How does an antibody grip a surface that offers so little nonpolar area? This site on an H-NS histone family protein from Spiribacter is built from loops and short helical stretches, where acidic, basic and small polar residues mingle with only a few hydrophobic ones. A binder must make up for the water it strips from those polar groups.

Target sequence: MDLSNYTIEQLDQIKKDIDKEIVNRKKENAKRAQQELKKVAESYGFNLADLVGGAPVRARKKAAAQFQNPNDASQTWSGRGRKPAWVKAWESAGRSIEDLRIA

Starting antibody Fv: VH: QVQLVQSGAEVKETGESLNISCKVSGNSSTNYDISWVRQMPGNGLEWMGRIFLATSMTNYRPSFQGHVTISADKSTSTAYLQWRSLKASDTAMYYCAREEEKEGPDGGLFVYIDIWGQGTMVTVSS VL: EIVMTQSPLTLPVTPGAPASISCRSSQSLLNDNGNNFLDWYLQKPGQSPQLLIYLASNRASGVPDRFSGSGSGTDFTLKISRVEAEDVGVYYCMQYKRNRDFGQGTRLEIK

Backbone model:
Amino acid sequence: MDLSNYTIEQLDQIKKDIDKEIVNRKKENAKRAQQELKKVAESYGFNLADLVGGAPVRARKKAAAQFQNPNDASQTWSGRGRKPAWVKAWESAGRSIEDLRIA
Amino acid sequence: QVQLVQSGAEVKETGESLNISCKVSGNSSTNYDISWVRQMPGNGLEWMGRIFLATSMTNYRPSFQGHVTISADKSTSTAYLQWRSLKASDTAMYYCAREEEKEGPDGGLFVYIDIWGQGTMVTVSS
Amino acid sequence: EIVMTQSPLTLPVTPGAPASISCRSSQSLLNDNGNNFLDWYLQKPGQSPQLLIYLASNRASGVPDRFSGSGSGTDFTLKISRVEAEDVGVYYCMQYKRNRDFGQGTRLEIK
């Protein structure tokens, strides 16, 4: 690309267009990377959000656990909000989460 | 091949204790449950409860809760069905059964429930 | 507990004829993913039960294609397109959405 054929105004516009394209490509790459990370986490039976830390929150009353992982007693779920990866793995094997309800 | 081998037939009197076993052979995983199923003479199948080997988490049919205890020994891959005090109505065939996880053609897991023990006949006389 | 009701309780069938067994549950066996948690078992005389159908409609490995399962929610059917002598025994439906509950059984007999 021969830049000597452009005016200063044209060069400024090209620079703006390049910056916009870089931002757009970064957004697309981040989206793709997030999808790939999600697939990897799910292949091990986890939800990506459960593996990466969340922002600190003020102390709040937690919802009571209603389901327990029969293969790892430390993993429970309230039944509300997003399904944990171990719940999704359980159901994808043709099993019912109601079978794991804490009595 | 995975097999469930149950302990031999029992002849008991009312009020006696009993422990029957179900041993898993040909398996190295602890990620399964074992159910106990009762079949009284001339009657259908009745699920009694189950235990998950990995955590010892148990579930009972309410009618059996407190009458029997389901337990397991992970080191020997053996599940147990126990009575503290037998009743004449405990005369039945007792089966153990378990789930089998199998990898499907697409690499996904299928749960495939078709592994049953040979049965243990328990006869309780008054 | 989920009550499982089978009909008929005794089913005499001429060899080669079709057979149909009904199973009804007191609660829906369907979950949010579209799965129906209903199995069918056959117990042949003197034997342990064996799985025929899982998730209402899928044949277990080694089960002949004359066996088929259908239904959803609370109403399920096992069909045998052409009954053979080896099909004699007691057929059970079983729910496994929450714990397990068997139907009373249907005794299939050759007349």
């Amino acid at each position: 690309m021969d830049l000597s054929n452009y005016t200063i105004e044209q060069l400024d516009q090209i620079k703006k267009d390049i910056d916009k394209e870089i931002v757009n490509r970064k957004k697309e790459n981040a989206k793709r990377a997030q999808q790939e990370l999600k697939k990897v986490a799910e292949s091990y039976g986890f939800n990506l959000a459960d593996l990466v830390g969340g922002a600190p929150v003020r102390a709040r009353k937690k919802a009571a656990a209603q389901f327990q992982n029969p293969n790892d007693a430390s993993q429970t779920w309230s039944g509300r909000g997003r399904k944990p990866a171990w719940v999704k793995a359980w159901e994808s094997a043709g099993r019912s989460i109601e079978d794991l309800r804490i009595a | 091949q995975v097999q469930l081998v149950q302990s031999g037939a029992e002849v008991k009197e009312t009020g006696e204790s009993l422990n029957i076993s179900c041993k898993v052979s040909g398996n190295s995983s602890t990620n399964y449950d074992i159910s106990w199923v009762r079949q009284m003479p001339g009657n259908g199948l009745e699920w009694m409860g189950r235990i998950f080997l990995a955590t010892s988490m148990t579930n009972y049919r309410p009618s059996f809760q407190g009458h029997v205890t389901i337990s397991a020994d992970k080191s020997t891959s053996t599940a147990y069905l126990q009575w503290r005090s037998l009743k004449a109505s405990d005369t039945a065939m007792y089966y153990c059964a378990r789930e089998e996880e199998k990898e499907g053609p697409d690499g996904g897991l299928f749960v495939y429930i078709d592994i049953w023990g040979q049965g243990t006949m328990v006869t309780v006389s008054s | 507990e989920i009550v499982m009701t089978q009909s008929p309780l005794t089913l005499p069938v001429t060899p080669g004829a079709p057979a149909s067994i009904s199973c009804r549950s007191s609660q829906s066996l369907l979950n949010d993913n579209g799965n129906n948690f209903l199995d069918w078992y056959l117990q042949k005389p003197g034997q342990s039960p064996q799985l025929l159908i899982y998730l209402a409609s899928n044949r277990a490995s080694g089960v002949p294609d004359r066996f088929s399962g259908s239904g959803s929610g609370t109403d399920f059917t096992l069909k045998i397109s052409r009954v053979e002598a080896e099909d004699v025994g007691v057929y059970y439906c079983m729910q496994y959405k929450r714990n397990r509950d068997f139907g009373q059984g249907t005794r299939l007999e050759i007349k």

All structures and binding outcomes described here come from computation, and none has been measured. Numbering runs sequentially along each chain and follows no antibody scheme. Each mutant is made from, and compared with, the working design, meaning the best so far. Its substitutions carry forward only where stated.

What does heavy-chain R50I + F52M + L109D with light-chain L55E do? Heavy-chain R50 forms a salt bridge with target D99, and heavy-chain F52 rests against target P70, W90 and L100. The leucines only graze the target's S92 to G94 stretch.

Prediction: The mutant is disfavored by the calculation, and no reliable binding arrangement emerges. Losing the salt bridge or the aromatic ring could be responsible, but the four substitutions cannot be separated.

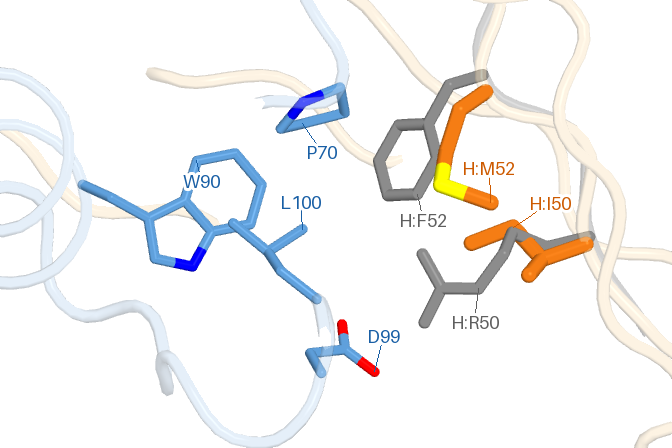
Heavy-chain F52M + R50I near target P70, W90, D99 and L100, with old side chains gray, new ones orange and target residues blue. Dashes in these pictures mark polar contacts in a single prediction; a bond that most other predictions lack is treated as absent in the text.

What happens with heavy-chain L109I? This CDR-H3 leucine lightly brushes target S92 and A93.

Prediction: The substitution is predicted to be harmless, but brings no gain. Isoleucine makes the same faint contact, so side-chain branching probably matters little here.

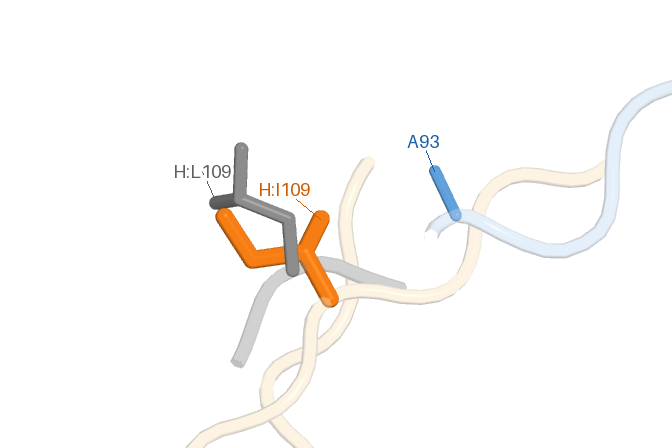
Heavy-chain L109I beside target A93.

How does heavy-chain A54F + T55H with light-chain L55S fare? Heavy-chain A54 touches target N71, while heavy-chain T55 hydrogen-bonds to the backbone of target P70 and lies along the loop from there to A73. Light-chain L55 grazes target G94.

Prediction: This is a poorer predicted binder, which cannot be placed on the target with confidence. Two rings may be too bulky so near the loop, though the light-chain change could also contribute.

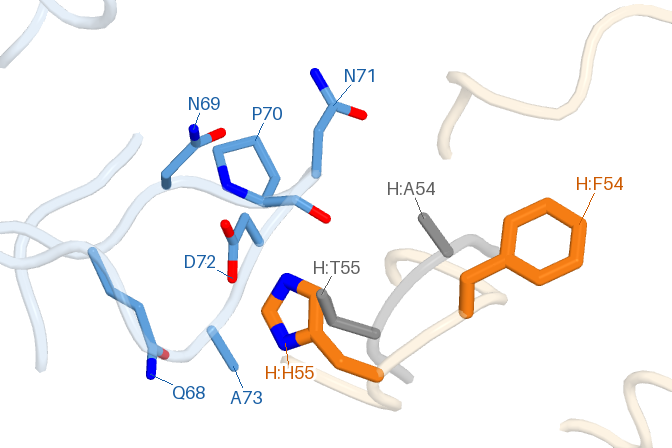
Heavy-chain T55H + A54F along the target loop from Q68 to A73.

What follows from light-chain N33T? The CDR-L1 asparagine only just reaches target K83 and E91.

Prediction: Expected binding is about the same. Threonine settles against target E91, but light-chain D32 also comes near that glutamate, so charge repulsion may offset the added contact.

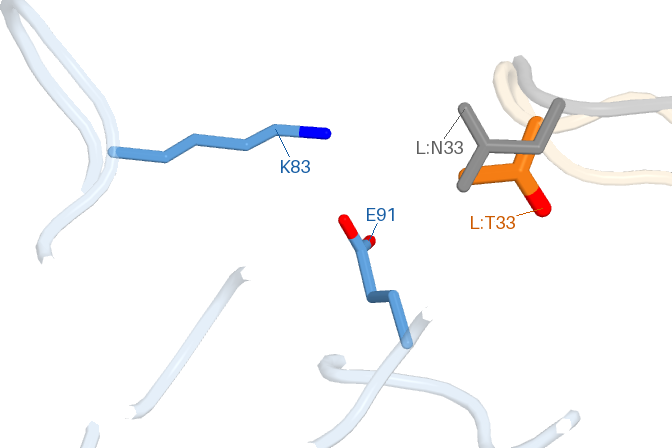
Light-chain N33T near target K83 and E91.

What is the effect of heavy-chain E99D? This CDR-H3 glutamate forms a salt bridge with target R95 while lying near the similarly charged target D99.

Prediction: The substitution is expected to hurt, and the binding arrangement becomes uncertain. Aspartate keeps the charge but is one carbon shorter, which suggests that reaching target R95 matters.

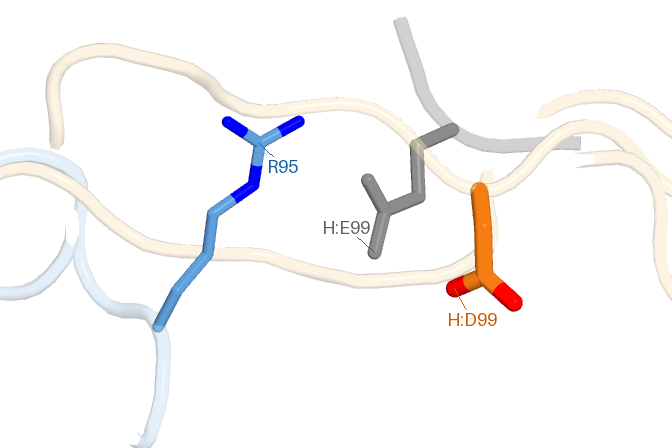
Heavy-chain E99D beside target R95.

What does heavy-chain R50H do? The CDR-H2 arginine pairs its charge with target D99.

Prediction: It is predicted to be harmful, leaving no dependable model of the complex. Histidine is shorter and mostly neutral, so it probably cannot sustain the salt bridge.

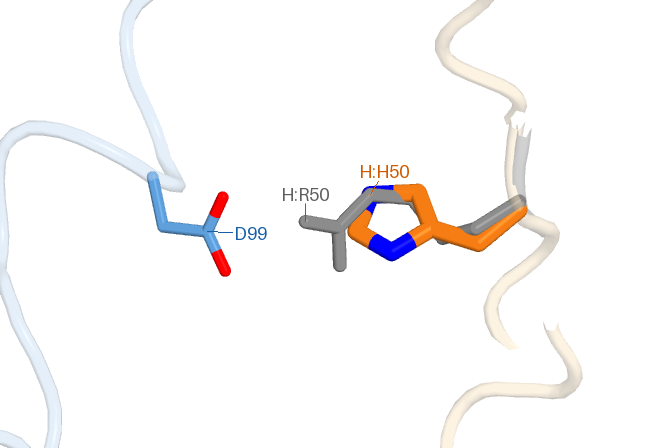
Heavy-chain R50H beside target D99.

How does heavy-chain R50Y + A54E + M57S + V111K fare? In order, the old residues pair with target D99, touch target N71, cover target P70 and L100, and lean on target R95. The valine also shares a backbone hydrogen bond with target A93.

Prediction: The calculation disfavors this mutant and finds no convincing placement for it. That fits the earlier replacements of heavy-chain R50, although any of the other substitutions could add to the cost.

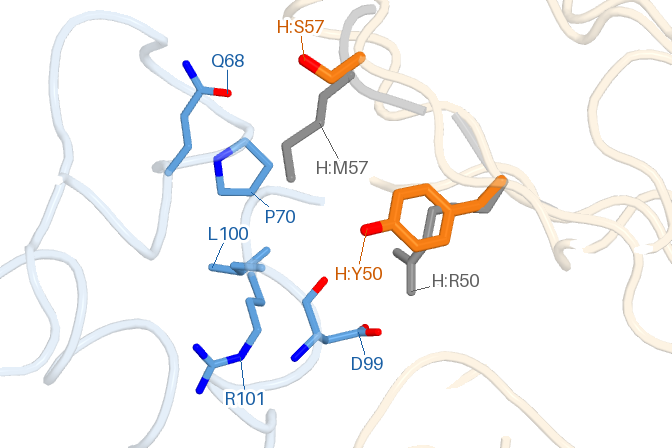
Heavy-chain M57S + R50Y near target P70, D99 and L100.

What happens with heavy-chain F110L? This CDR-H3 phenylalanine makes only glancing contact with target A93.

Prediction: The substitution is favored by the calculation and enters the working design. Leucine skims target S92, A93 and G94, while heavy-chain M57 loses touch with target L100. A smaller side chain may fit this helix end more easily, but the contacts do not clearly explain the gain.

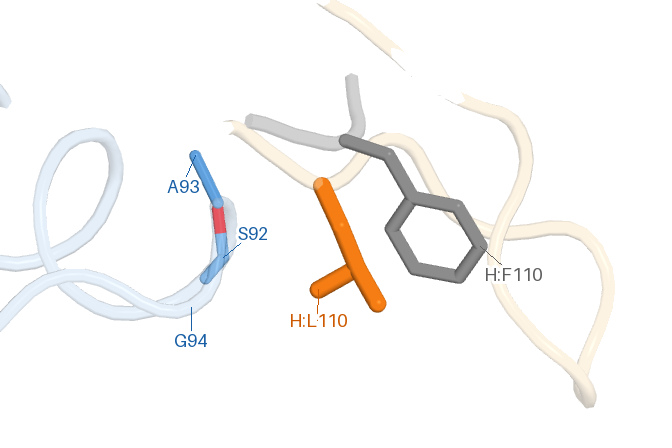
Heavy-chain F110L near target S92, A93 and G94.

What follows from light-chain Y96R? The CDR-L3 tyrosine lightly brushes target G94 and S96.

Prediction: The mutant is a better predicted binder and becomes the working design. Arginine hydrogen-bonds to the backbone of target G94, and light-chain N33 gains a hydrogen bond to target E91. A flexible, positive donor probably suits the exposed carbonyl just beyond the helix.

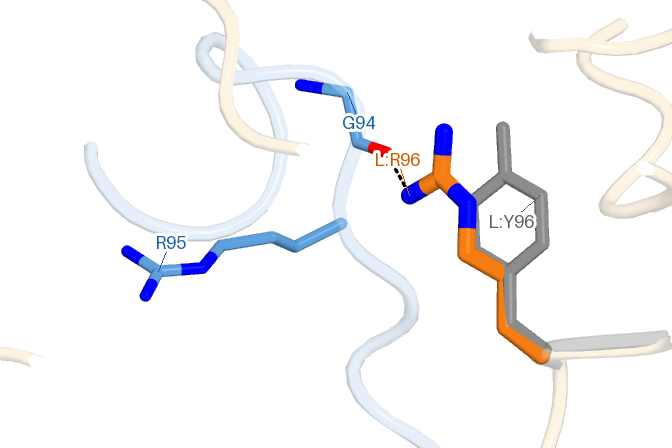
Light-chain Y96R near target G94 and R95.

What does heavy-chain M57R + E103K + I113T with light-chain N35F do? The methionine rests on target P70, and the other three make no lasting contact with the target.

Prediction: The combination is expected to help, and all four substitutions carry forward. Heavy-chain R57 hydrogen-bonds to the backbone of target Q68 and D99 and lies against target L100 and I102. Light-chain F35 and F37 both meet target G94. Some hydrogen bonds go, including that from light-chain N33 to target E91. The new backbone bonding and aromatic packing are plausible causes, but neither is tested alone.

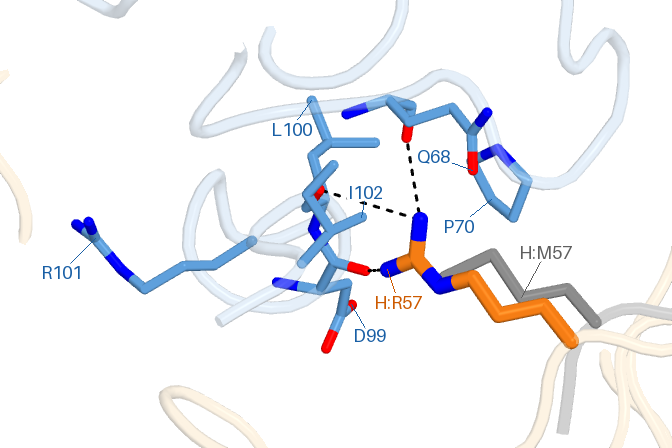
Heavy-chain M57R among target Q68, P70, D99, L100 and I102.

What is the effect of heavy-chain T55R? The threonine hydrogen-bonds to the backbone of target P70 and fits against target P70, N71 and A73.

Prediction: The substitution is predicted to be harmful. Arginine loses the hydrogen bond and only skims those residues, while heavy-chain R57 trades its contact with target I102 for a hydrogen bond to the backbone of target R101. The long, charged side chain seems to fit this loop poorly.

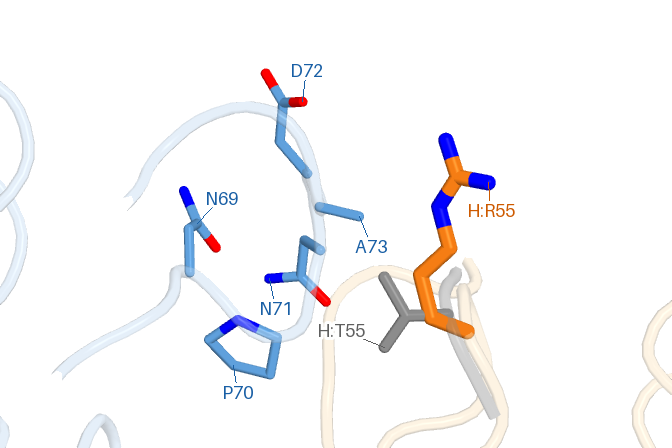
Heavy-chain T55R along the target loop from N69 to A73.

What happens with light-chain K97R? This CDR-L3 lysine uses its backbone to hydrogen-bond to target S96.

Prediction: The calculation shows no real preference. Arginine retains the bond, probably because a backbone contact is little affected by exchanging similar side chains.

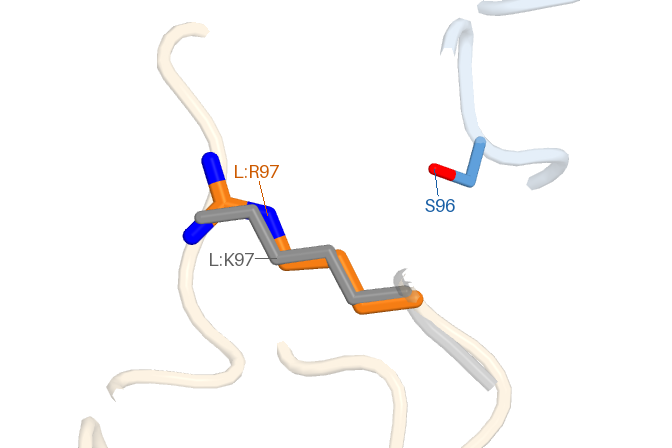
Light-chain K97R beside target S96.

How does heavy-chain N31D + L53P + Y112A fare? The CDR-H1 asparagine touches target N71, while the leucine and tyrosine have no consistent target contact.

Prediction: The set is predicted to be helpful and joins the working design. Heavy-chain D31 still touches target N71, and its backbone now hydrogen-bonds to target N71 and R95. The proline and alanine remain out of steady contact but might influence loop shape, so no single substitution can be credited.

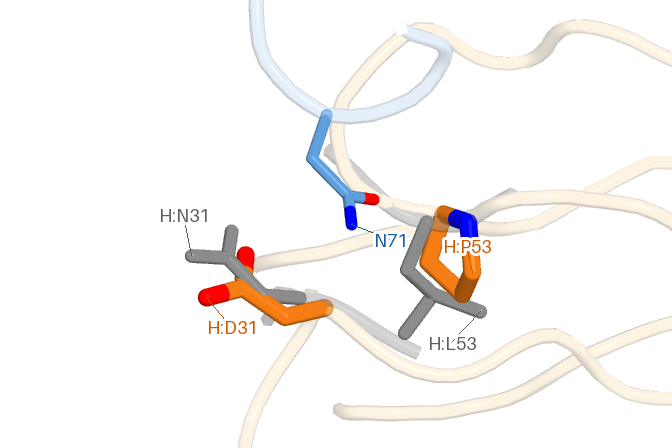
Heavy-chain N31D + L53P, shown with target N71.

What follows from heavy-chain T55L? Here the threonine lies against target P70 and N71, still hydrogen-bonded to the proline's backbone.

Prediction: The change is predicted to be harmless, with no advantage, so threonine stays. Leucine lacks the hydrogen bond but covers target P70 through A73, and heavy-chain D31 loses its bond to target R95. Broader packing may compensate, which arginine did not achieve at this position.

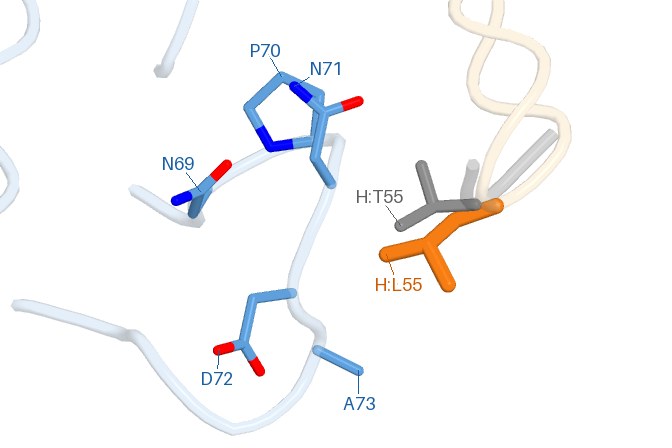
Heavy-chain T55L along the target loop from N69 to A73.

What does heavy-chain D31E + Y32W with light-chain L55F + R100L do? Heavy-chain D31 bonds through its backbone to target N71 and R95, and heavy-chain Y32 grazes that arginine. Light-chain L55 brushes target G94, and light-chain R100 forms a salt bridge with target D99.

Prediction: This is a far poorer predicted binder. The new rings press against target R95 and G94, but heavy-chain E31 lacks the backbone hydrogen bonds and light-chain L100 makes no lasting contact. Heavy-chain R57 and L110 and light-chain F35 also lose contacts. The missing polar interactions probably outweigh the new packing, though the blame cannot be divided.

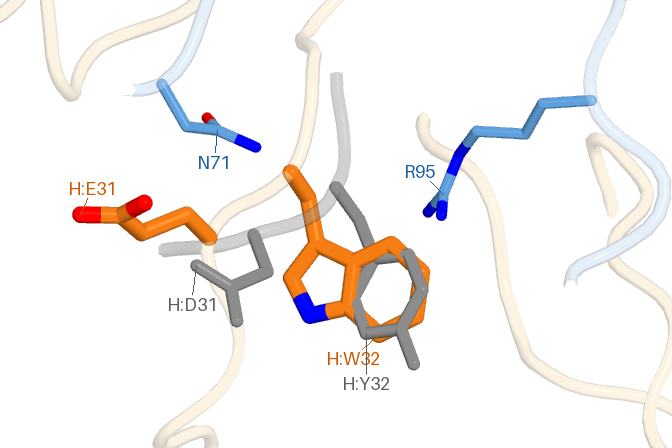
Heavy-chain D31E + Y32W near target N71 and R95.

What is the effect of light-chain R98P? This CDR-L3 arginine lies against target E98.

Prediction: The substitution is strongly disfavored by the calculation, and no trustworthy complex results. Proline removes the charge and restricts the backbone, possibly distorting a loop whose neighboring residues engage target G94, S96 and D99.

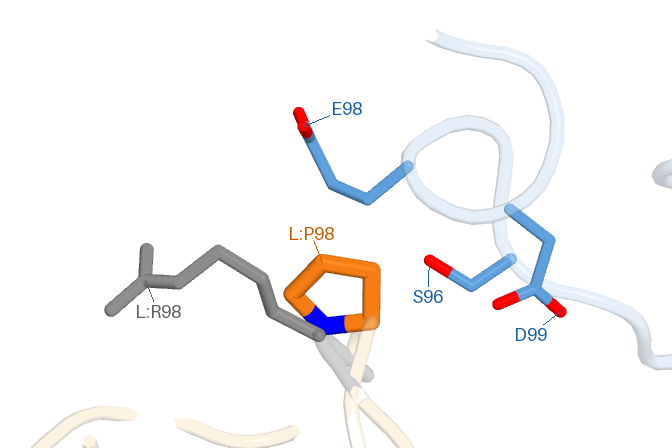
Light-chain R98P near target S96, E98 and D99.

What happens with heavy-chain F52K? The CDR-H2 phenylalanine sits against target P70 and W90.

Prediction: The substitution is expected to hurt. Lysine still touches target P70, but loses target W90 and brings positive charge near target R95. Heavy-chain D31 also loses its hold on target N71 and R95. Lost aromatic packing and charge repulsion are the likely causes.

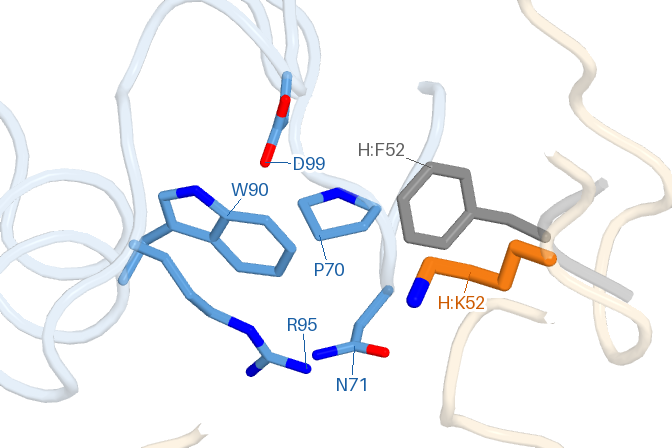
Heavy-chain F52K among target P70, N71, W90, R95 and D99.

The best design overall carries heavy-chain N31D + L53P + M57R + E103K + F110L + Y112A + I113T and light-chain N35F + Y96R. It is a far better predicted binder than the starting antibody, and its interface is modelled with confidence.

Final sequence: VH: QVQLVQSGAEVKETGESLNISCKVSGNSSTDYDISWVRQMPGNGLEWMGRIFPATSRTNYRPSFQGHVTISADKSTSTAYLQWRSLKASDTAMYYCAREEEKKGPDGGLLVATDIWGQGTMVTVSS VL: EIVMTQSPLTLPVTPGAPASISCRSSQSLLNDNGFNFLDWYLQKPGQSPQLLIYLASNRASGVPDRFSGSGSGTDFTLKISRVEAEDVGVYYCMQRKRNRDFGQGTRLEIK

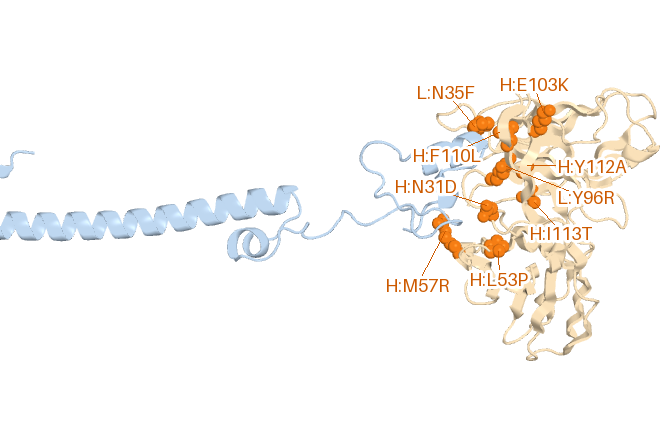
The final complex, with the target pale blue, the binder pale orange and side chains that differ from the start as orange spheres.

Against this target, the predictions favor charged side chains long enough to reach their partners: arginine at heavy-chain 50 for target D99, and glutamate at heavy-chain 99 for target R95. Light-chain R100 also pairs with target D99, though it was never replaced alone. Exposed target backbone appears to suit arginine too, at light-chain 96 and, on the evidence of a combined mutant, at heavy-chain 57. The binder's own backbone adds hydrogen bonds at heavy-chain 31 and 111 and light-chain 97.

For packing, the predictions favor phenylalanine at heavy-chain 52 against target P70 and W90, threonine or leucine at heavy-chain 55 along the adjoining loop, and leucine over phenylalanine at heavy-chain 110. Light-chain F35 and F37 cover the region around target G94. They argue against shortening or neutralizing the salt-bridge partners, placing long positive side chains at heavy-chain 52 or 55, and putting proline at light-chain 98.